Sixteen designs of a nanobody against a RusA-like endonuclease

A methionine, one helical turn past a pair of glutamates, gives this site its character: a greasy spot beside strong negative charge. It belongs to a Holliday junction resolvase RusA-like endonuclease from Desulfovibrionaceae, and the sequence shown may be one domain of that protein. Enzymes of the RusA type cut four-way DNA junctions. The binder is a nanobody. Each chain is numbered sequentially from its first residue, so the numbers do not follow an antibody scheme.

Target sequence: MKLVVKIVPKAQMRARHGVVNGFSRTYKDKRQAAEEEALMTLLGPYQPTQPFQGQLLLGVKAFLPIPSSKTKTFKNLARKGVVRPTTKPDLDNLLKHVKDCLSKLRFWEDDKLVVGYLPHTGKYYSDEPRWEIEILECPHV

Starting nanobody: EVQLVESGGGVVQPGGSLRLSCVASRIIVSLTIMAWYRQTPGNQRDWLATILRSGIIFYADSVKGRFTVSRDNAKNTVYLQMNSLRPEDTALYYCRDLDDGYWGQGTLVTVSS

Folding the sequences together gives this model.
């Protein structure tokens, strides 16, 4: 399964939750809920009828916007993938955010089934900020 | 502590309609991502539809155009309106809280001539 999700990649914000109106303590703050909702809105149409059940390899490319203040040379190298983001958001937080959304939409039975990452998983620059997500079944590995 | 209670299942003829309800307790439906699933014996639960907190709804291709999700926030309830029912729609139907992963107990729908 390969997906292209055209939204600026964001990391999961601080996971602090309080009681809202005396109900369950699981409600996220407004900004975190909106960012999760935006990604889930774009992933939702691709939700499989049956979640993946076997061993999985996960590929994630987070394409971040090229800063407008950089030189022409920097921007050209960024487009070629030679220069890559070394600022926030952190890759681990980007991966956590997309994996949490995929788990909630039941793309897989359990995220423990992800036994490794595909090559090229990482942060990149692009003029077209997006997620590129690949889920590969890895039988008998 | 969270409880999801499905109801409205029953026996119906092909081409008929049913409306399923999912009453939630200890969560607020309008602040929760909710979904409908169904299961036949010996198979996994199949996703049918998801309603986001914003009210945006996604449908599986197998039910698109025949099933409609709605919610009543005052009653803390999510609905599945099922029209043009077919024998292959015979299943145990579940609602689910996708934020925390809670399931209801299911309500049985039987479509038979």
């Amino acid at each position: 399964m390969k997906l292209v999700v055209k939204i600026v990649p964001k990391a999961q914000m601080r996971a602090r939750h309080g009681v809202v109106n005396g109900f369950s303590r699981t409600y996220k703050d407004k900004r975190q809920a909106a960012e999760e909702e935006a990604l889930m809105t774009l992933l939702g149409p691709y939700q499989p009828t049956q979640p993946f059940q076997g061993q999985l390899l996960l590929g994630v490319k987070a394409f971040l916007p090229i800063p407008s203040s950089k030189t022409k040379t920097f921007k050209n190298l960024a487009r070629k993938g030679v220069v890559r983001p070394t600022t926030k958001p952190d890759l681990d937080n980007l991966l956590k955010h997309v994996k949490d959304c995929l788990s909630k939409l039941r793309f897989w039975e359990d995220d423990k089934l992800v036994v490794g990452y595909l090559p090229h998983t990482g942060k990149y620059y692009s003029d077209e900020p997006r997620w590129e997500i690949e889920i590969l079944e890895c039988p008998h590995v | 502590e969270v409880q999801l209670v499905e109801s409205g299942g029953g026996v119906v003829q092909p081409g008929g309609s049913l409306r399923l309800s999912c009453v939630a307790s200890r969560i607020i439906v309008s602040l929760t991502i909710m979904a409908w699933y169904r299961q036949t014996p010996g198979n996994q639960r199949d996703w049918l539809a998801t309603i986001l907190r914003s009210g945006i709804i996604f449908y599986a291709d197998s039910v698109k155009g025949r099933f409609t999700v709605s919610r009543d926030n005052a009653k803390n309830t999510v609905y599945l309106q099922m029209n043009s029912l077919r024998p292959e729609d015979t299943a145990l139907y579940y609602c689910r809280d996708l934020d925390d992963g809670y399931w209801g107990q299911g309500t049985l729908v039987t479509v038979s001539s």

All structures and binding outcomes here are computed from modelled complexes, not measured.

In the starting model, the nanobody's CDR2 lies along the target helix holding Glu36, Glu37 and Met40. Leu52 packs against Glu37 and Met40, Arg53 forms salt bridges with both glutamates, and Phe58 covers Thr41, Gly44 and Pro45 at the helix end. Ile33 of CDR1 also meets Met40. Framework residues Gln44 and Trp47 reach the target loop at Gln47 and Gln53, while Tyr37 packs on Arg106. This start is the first incumbent, and each design below changes the incumbent of its moment.

Design 1. The change is L52P, in CDR2. Leu52 packs on the target's Glu37 and Met40. The design ranks far worse, and the incumbent stays. The model finds no settled placement for Pro52, so its contacts cannot be read. A likely reason is that proline's rigid ring cannot stand in for leucine's flexible, greasy side chain.

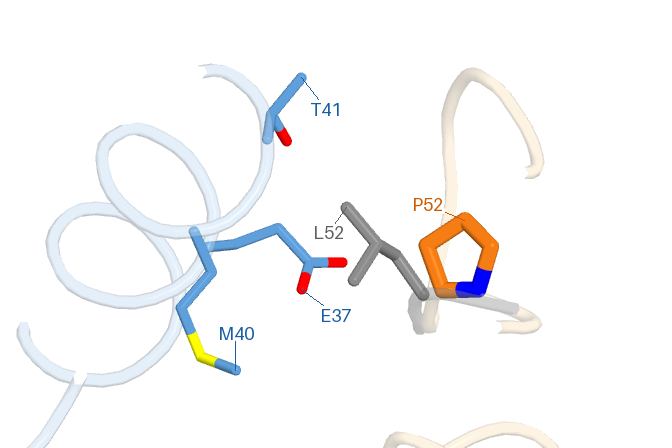
L52P, with the variant laid onto the earlier design's pose, near target residues Glu37, Met40 and Thr41; the old side chain is gray, the new one orange and the target blue. In every panel, a dashed line is a polar contact in that particular model; the description keeps to bonds found in a majority of the models.

Design 2. The change is S54T, also in CDR2, where the backbone of Ser54 hydrogen-bonds to the target's Glu37. The design ranks level with the incumbent, which is kept. Thr54 holds the backbone bond and adds a further hydrogen bond and packing, all on Glu37. The extra contacts seem to bring little, perhaps because the main link to Glu37 was already in place.

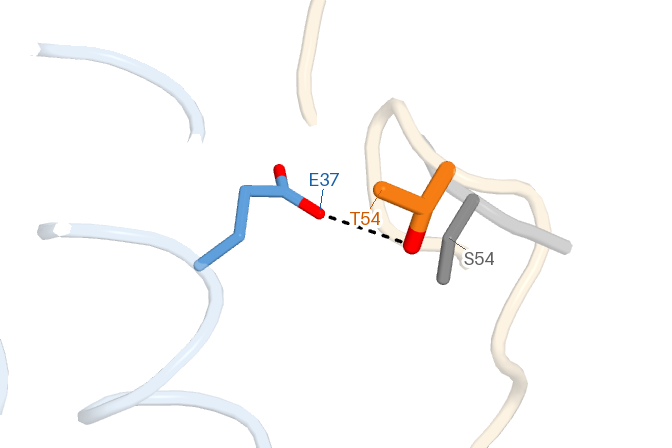
S54T beside target residue Glu37.

Design 3. Two changes come together: I28Y in CDR1 and F58N in CDR2. Ile28 packs on the target's Phe23 and makes a backbone hydrogen bond to Tyr27; Phe58 packs on Thr41, Gly44 and Pro45. The pair is predicted to bind better, and both changes carry forward. Tyr28 still packs on Phe23 but drops the bond to Tyr27. Asn58 keeps Gly44 and Pro45 and leaves Thr41, while the binder's Trp47 now reaches Thr49 and its Arg96 packs on Arg106. A smaller, polar residue may suit the helix end, though the design cannot separate the two changes.

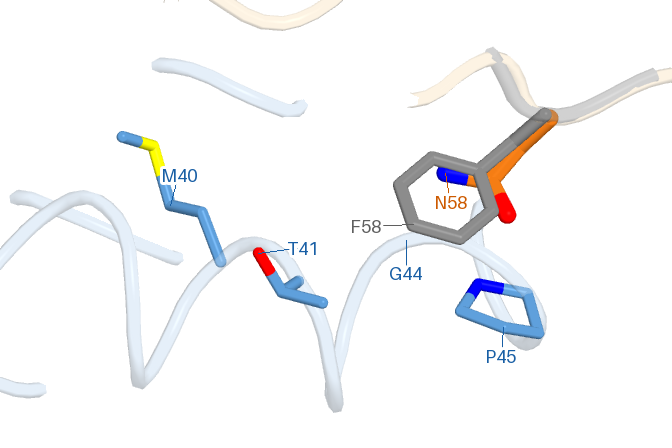
F58N near target residues Met40, Thr41, Gly44 and Pro45.

Design 4. Three changes are made: R26P and L31A in CDR1, and L52V in CDR2. Arg26 only grazes the target's Gly22 and Phe23, Leu31 has no steady contact, and Leu52 now packs on Met40 and Thr41. Together they rank lower than the incumbent, which remains. The pose shifts: Val52 packs on Glu37 and Thr41 but not Met40, Pro26 and Ala31 hold nothing steady, and the binder's Trp103 gains Arg106. Valine's shorter side chain may account for the lost Met40 contact, but the blame cannot be divided among the three.

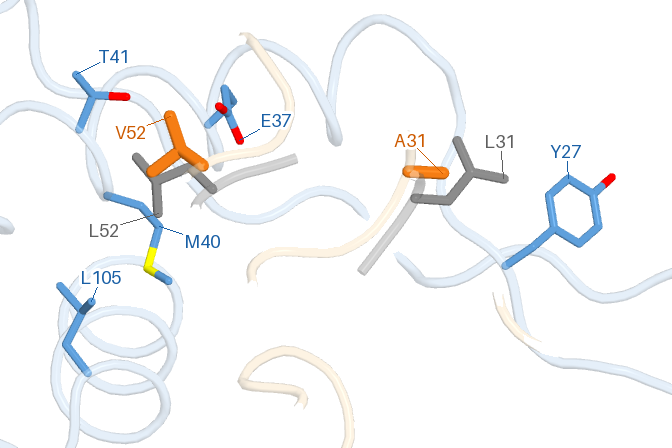
L52V and L31A near target residues Tyr27, Glu37, Met40, Thr41 and Leu105.

Design 5. The changes are L52I in CDR2 and D99N in CDR3. Leu52 packs on the target's Met40 and Thr41; Asp99 forms a salt bridge with Lys104 while sitting near the like-charged Glu36. The combination is computed to be strongly unfavorable, and the incumbent stands. Neither new residue gets a reliable placement. Asparagine lacks the charge needed for the Lys104 salt bridge, which may contribute, but isoleucine's different branching could matter as well.

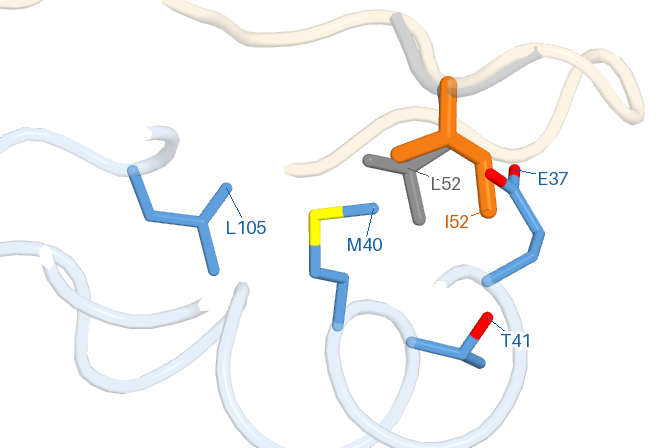
L52I, with the variant laid onto the earlier design's pose, near target residues Glu37, Met40, Thr41 and Leu105.

Design 6. The changes are L31W in CDR1 and D100S in CDR3. Neither Leu31 nor Asp100 has a steady contact with the target. The design ranks about the same as the incumbent, so nothing is carried forward. Trp31 now packs on the target's Arg25, and Ser100 grazes Arg106. The large aromatic ring finds a partner, yet the contacts do not explain why this yields no predicted gain.

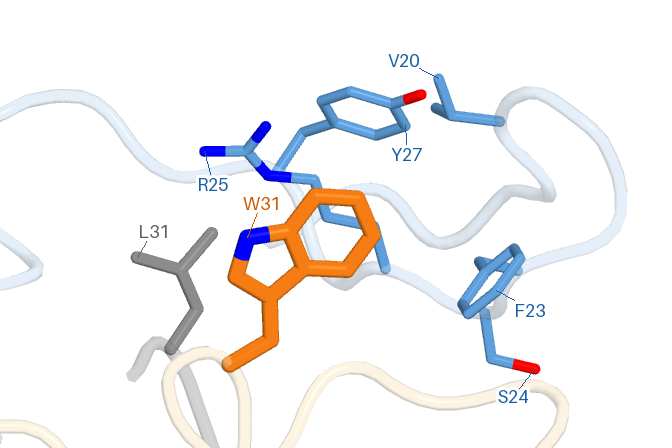
L31W near target residues Val20, Phe23, Ser24, Arg25 and Tyr27.

Design 7. Two neighbors in CDR1 change, T32N and I33K. Thr32 has no steady contact, while Ile33 packs on the target's Met40. The pair is predicted to bind far worse, and the incumbent is unchanged. The model places neither new side chain with confidence. Putting a charged lysine where a greasy residue met Met40 is a plausible cause, though T32N was changed at the same time.

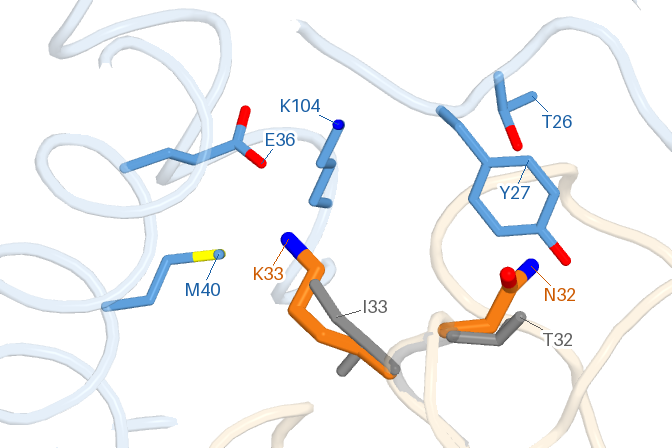
I33K and T32N, with the variant laid onto the earlier design's pose, near target residues Thr26, Tyr27, Glu36, Met40 and Lys104.

Design 8. Three changes arrive at once: Y28T and I33V in CDR1, and S54A in CDR2. Tyr28 packs on the target's Phe23, Ile33 packs on Met40, and Ser54 hydrogen-bonds to Glu37 through both backbone and side chain while packing on it. The set ranks better, and all three changes join the incumbent. Thr28 leaves Phe23, Val33 keeps Met40, and Ala54 keeps its backbone bond to Glu37 and its packing there. In CDR3, the binder's Arg96 gains a salt bridge with Glu109 and Leu98 a backbone hydrogen bond to Arg106. Valine is smaller yet still greasy, which may be enough for Met40; no single change can claim the gain.

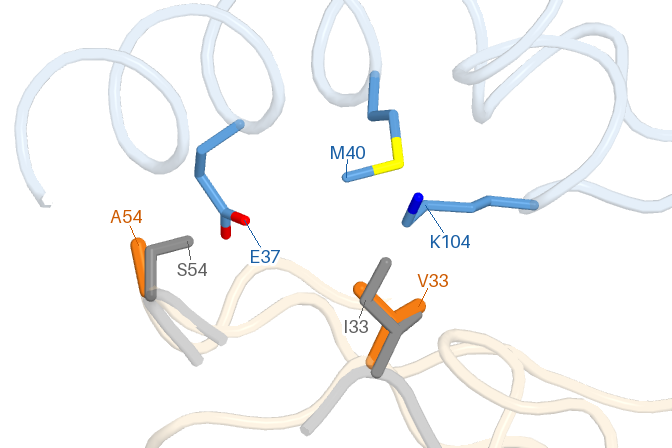
S54A and I33V near target residues Glu37, Met40 and Lys104.

Design 9. Both changes are in CDR2: L52T and N58K. Leu52 packs on the target's Met40 and Thr41, and Asn58 on Gly44 and Pro45. This design ranks far lower, leaving the incumbent in place. Thr52 hydrogen-bonds to Glu37 instead, and the side chain of Lys58 bonds to the backbone of Gly44 while packing on Gly44 and Gln47. Arg53 gains contacts with Ala33, but the pose shifts and the framework loses its links to Gln53, Gln50 and Thr49. The new polar contacts may not repay the greasy packing given up at Met40.

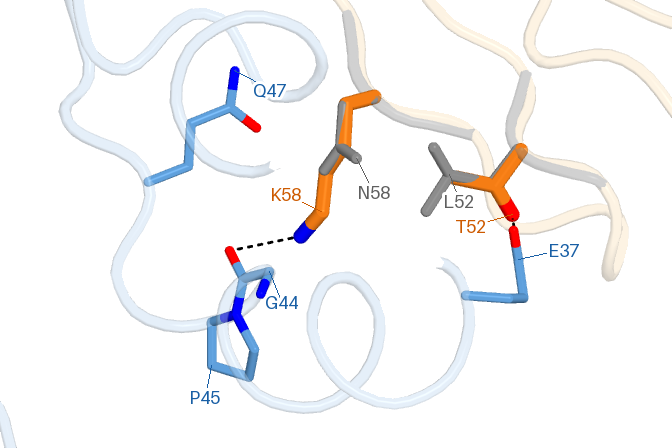
N58K and L52T, with the old binder laid onto the new pose, near target residues Glu37, Gly44, Pro45 and Gln47.

Design 10. The changes are L52N in CDR2 with L98W and D99T in CDR3. Leu52 packs on the target's Met40 and Thr41, Leu98 makes a backbone hydrogen bond to Arg106, and Asp99 now only brushes Lys104. The trio is computed to be highly unfavorable, and the incumbent holds. None of the three new residues is placed clearly. Polar asparagine is a poor match for the greasy side of Met40, but the bulk of Trp98 may matter too.

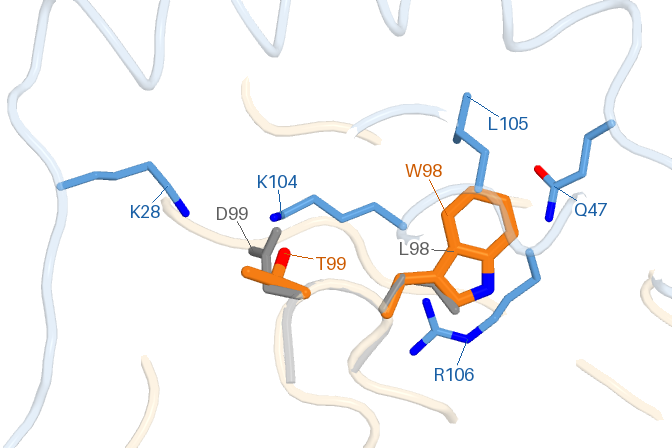
L98W and D99T, with the variant laid onto the earlier design's pose, near target residues Lys28, Gln47, Lys104, Leu105 and Arg106.

Design 11. The changes are L52E in CDR2 and L98I in CDR3. The old residues are those of the previous design: Leu52 on the target's Met40 and Thr41, Leu98 bonded through its backbone to Arg106. The result ranks far worse, with no change of incumbent. Again the model offers no dependable position for either new residue. Glu52 would bring negative charge close to the target's Glu37, a likely source of repulsion, though L98I may share in the loss.

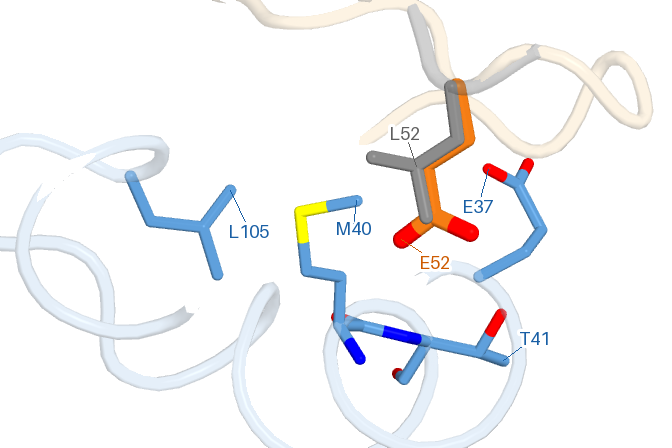
L52E, with the variant laid onto the earlier design's pose, near target residues Glu37, Met40, Thr41 and Leu105.

Design 12. A single change is made in CDR3, L98G. Leu98 offers the target's Arg106 a backbone hydrogen bond. The design is predicted to bind better, and Gly98 enters the incumbent. That backbone bond goes, as does the salt bridge from Arg96 to Glu109, and Gly98 itself merely grazes Lys104. In exchange, the binder's Tyr37 and Trp103 pack on Arg106, and the side chain of Arg96 bonds to the backbone of Lys104. Removing leucine's bulk may let these neighbors settle closer to the target.

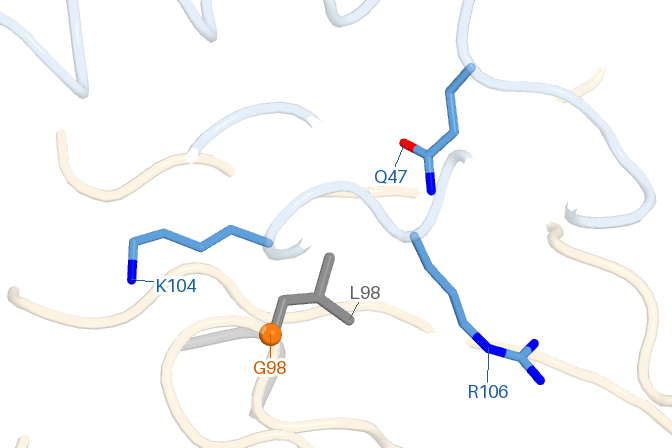
L98G near target residues Gln47, Lys104 and Arg106.

Design 13. The changes are R53F and I56L in CDR2 and G98D in CDR3. Arg53 forms salt bridges with the target's Glu36 and Glu37, bonds to the backbone of Ala33, and packs on Glu37; Ile56 packs on Thr41, and Gly98 barely meets Lys104. Together they are predicted to bind far worse, and the incumbent remains. No new side chain has a trustworthy pose. Phenylalanine carries no charge to answer the two glutamates, which is a probable part of the loss.

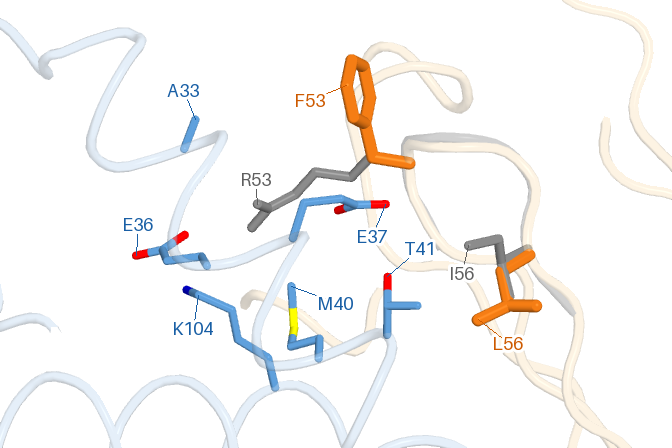
R53F and I56L, with the variant laid onto the earlier design's pose, near target residues Ala33, Glu36, Glu37, Met40, Thr41 and Lys104.

Design 14. Three positions return to their starting residues: V33I in CDR1, N58F in CDR2 and G98L in CDR3. Val33 packs on the target's Met40, Asn58 on Gly44 and Pro45, and Gly98 grazes Lys104. The design ranks far lower, and the incumbent is kept. Ile33 still packs on Met40, and Phe58 even regains Thr41. However, Arg96 loses its bond to the backbone of Lys104, and Trp103 its packing on Arg106. The bulk of Leu98 may crowd these neighbors, but the three changes are not separated.

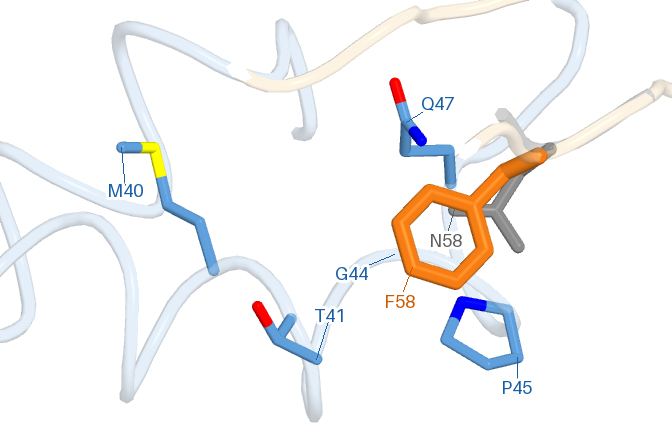
N58F near target residues Met40, Thr41, Gly44, Pro45 and Gln47.

Design 15. The changes are R53K in CDR2 and D99Q in CDR3. Arg53 holds the salt bridges to the target's Glu36 and Glu37 and the bond to the backbone of Ala33, while Asp99 just touches Lys104. The pair is computed to be strongly unfavorable, so the incumbent stays. Lys53 only packs on Glu37, and Gln99 has no steady contact. The pose shifts, and Arg45 and Arg96 lose their hydrogen bonds to the target. Lysine keeps the positive charge but lacks arginine's broader, multiply bonding head, a plausible reason for the lost contacts.

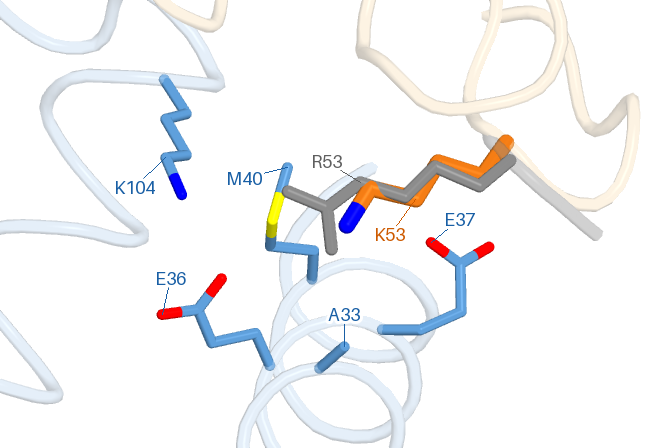
R53K near target residues Ala33, Glu36, Glu37, Met40 and Lys104.

Design 16. The changes are L52V in CDR2 and R96N in CDR3. Leu52 packs on the target's Met40 and Thr41; Arg96 bonds to the backbone of Lys104 and packs on Arg106 despite the like charge. This combination ranks far worse, and the incumbent is retained. Val52 packs only on Glu37, and Asn96 scarcely reaches Arg106. Both replacements are shorter, which may explain the lost contacts, but their shares in the outcome are unknown.

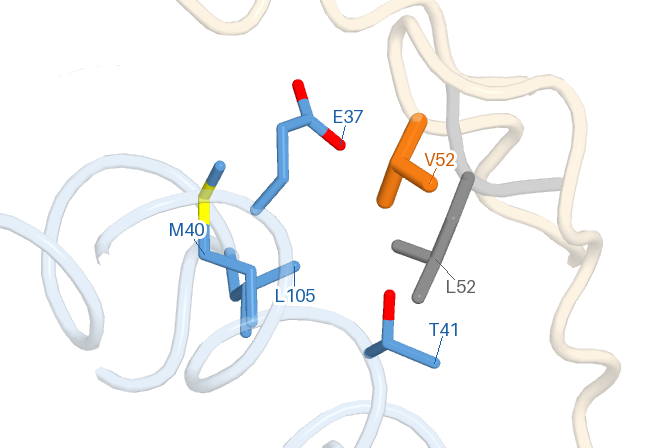
L52V near target residues Glu37, Met40, Thr41 and Leu105.

The overall best is therefore the incumbent set by Design 12. It differs from the start by I28T, I33V, S54A, F58N and L98G, and it ranks far better than the start, with a confidently modelled interface.

Final nanobody: EVQLVESGGGVVQPGGSLRLSCVASRITVSLTVMAWYRQTPGNQRDWLATILRAGIINYADSVKGRFTVSRDNAKNTVYLQMNSLRPEDTALYYCRDGDDGYWGQGTLVTVSS

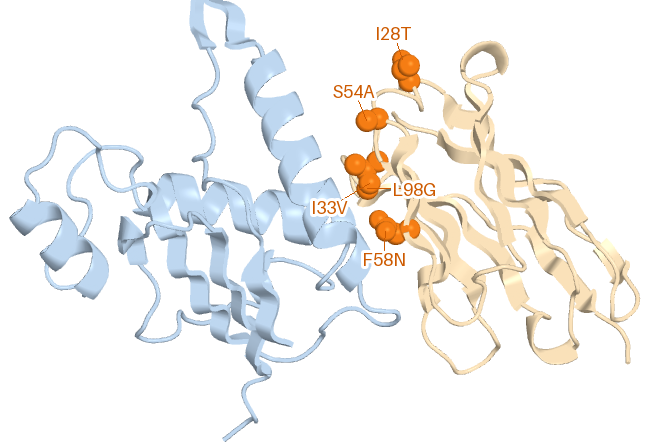
The whole final complex, with the target pale blue, the binder pale orange and the side chains that differ from the start shown as orange spheres.

What the predictions favor is a CDR2 that pairs grease with positive charge. At position 52, leucine packs on the target's Met40 and Thr41, and every replacement tried ranks lower. Only proline was tested alone, but even valine and isoleucine appear in losing combinations, so greasiness by itself does not seem to be enough. At 53, arginine answers Glu36 and Glu37; phenylalanine and lysine both appear in much weaker designs, each alongside other changes.

Position 54 is more tolerant, since its backbone bond to Glu37 survives with serine, threonine or alanine. At 58, next to Gly44 and Pro45, small, neutral asparagine looks better suited than phenylalanine or lysine, though it was never isolated. At 33, a compact greasy residue suits Met40, and a charged lysine is best avoided.

In CDR3, glycine at 98 is the clearest small-residue preference, because L98G was tested alone. Arg96 appears useful for reaching Lys104 and Arg106, although its one replacement came with a change at 52. Around these, the framework's Tyr37 and Trp103 pack on Arg106, while Gln44, Arg45, Asp46 and Trp47 hold the loop from Gln47 to Gln53. Changes that shift the pose tend to cost some of those contacts, so the predictions favor leaving that framework edge alone.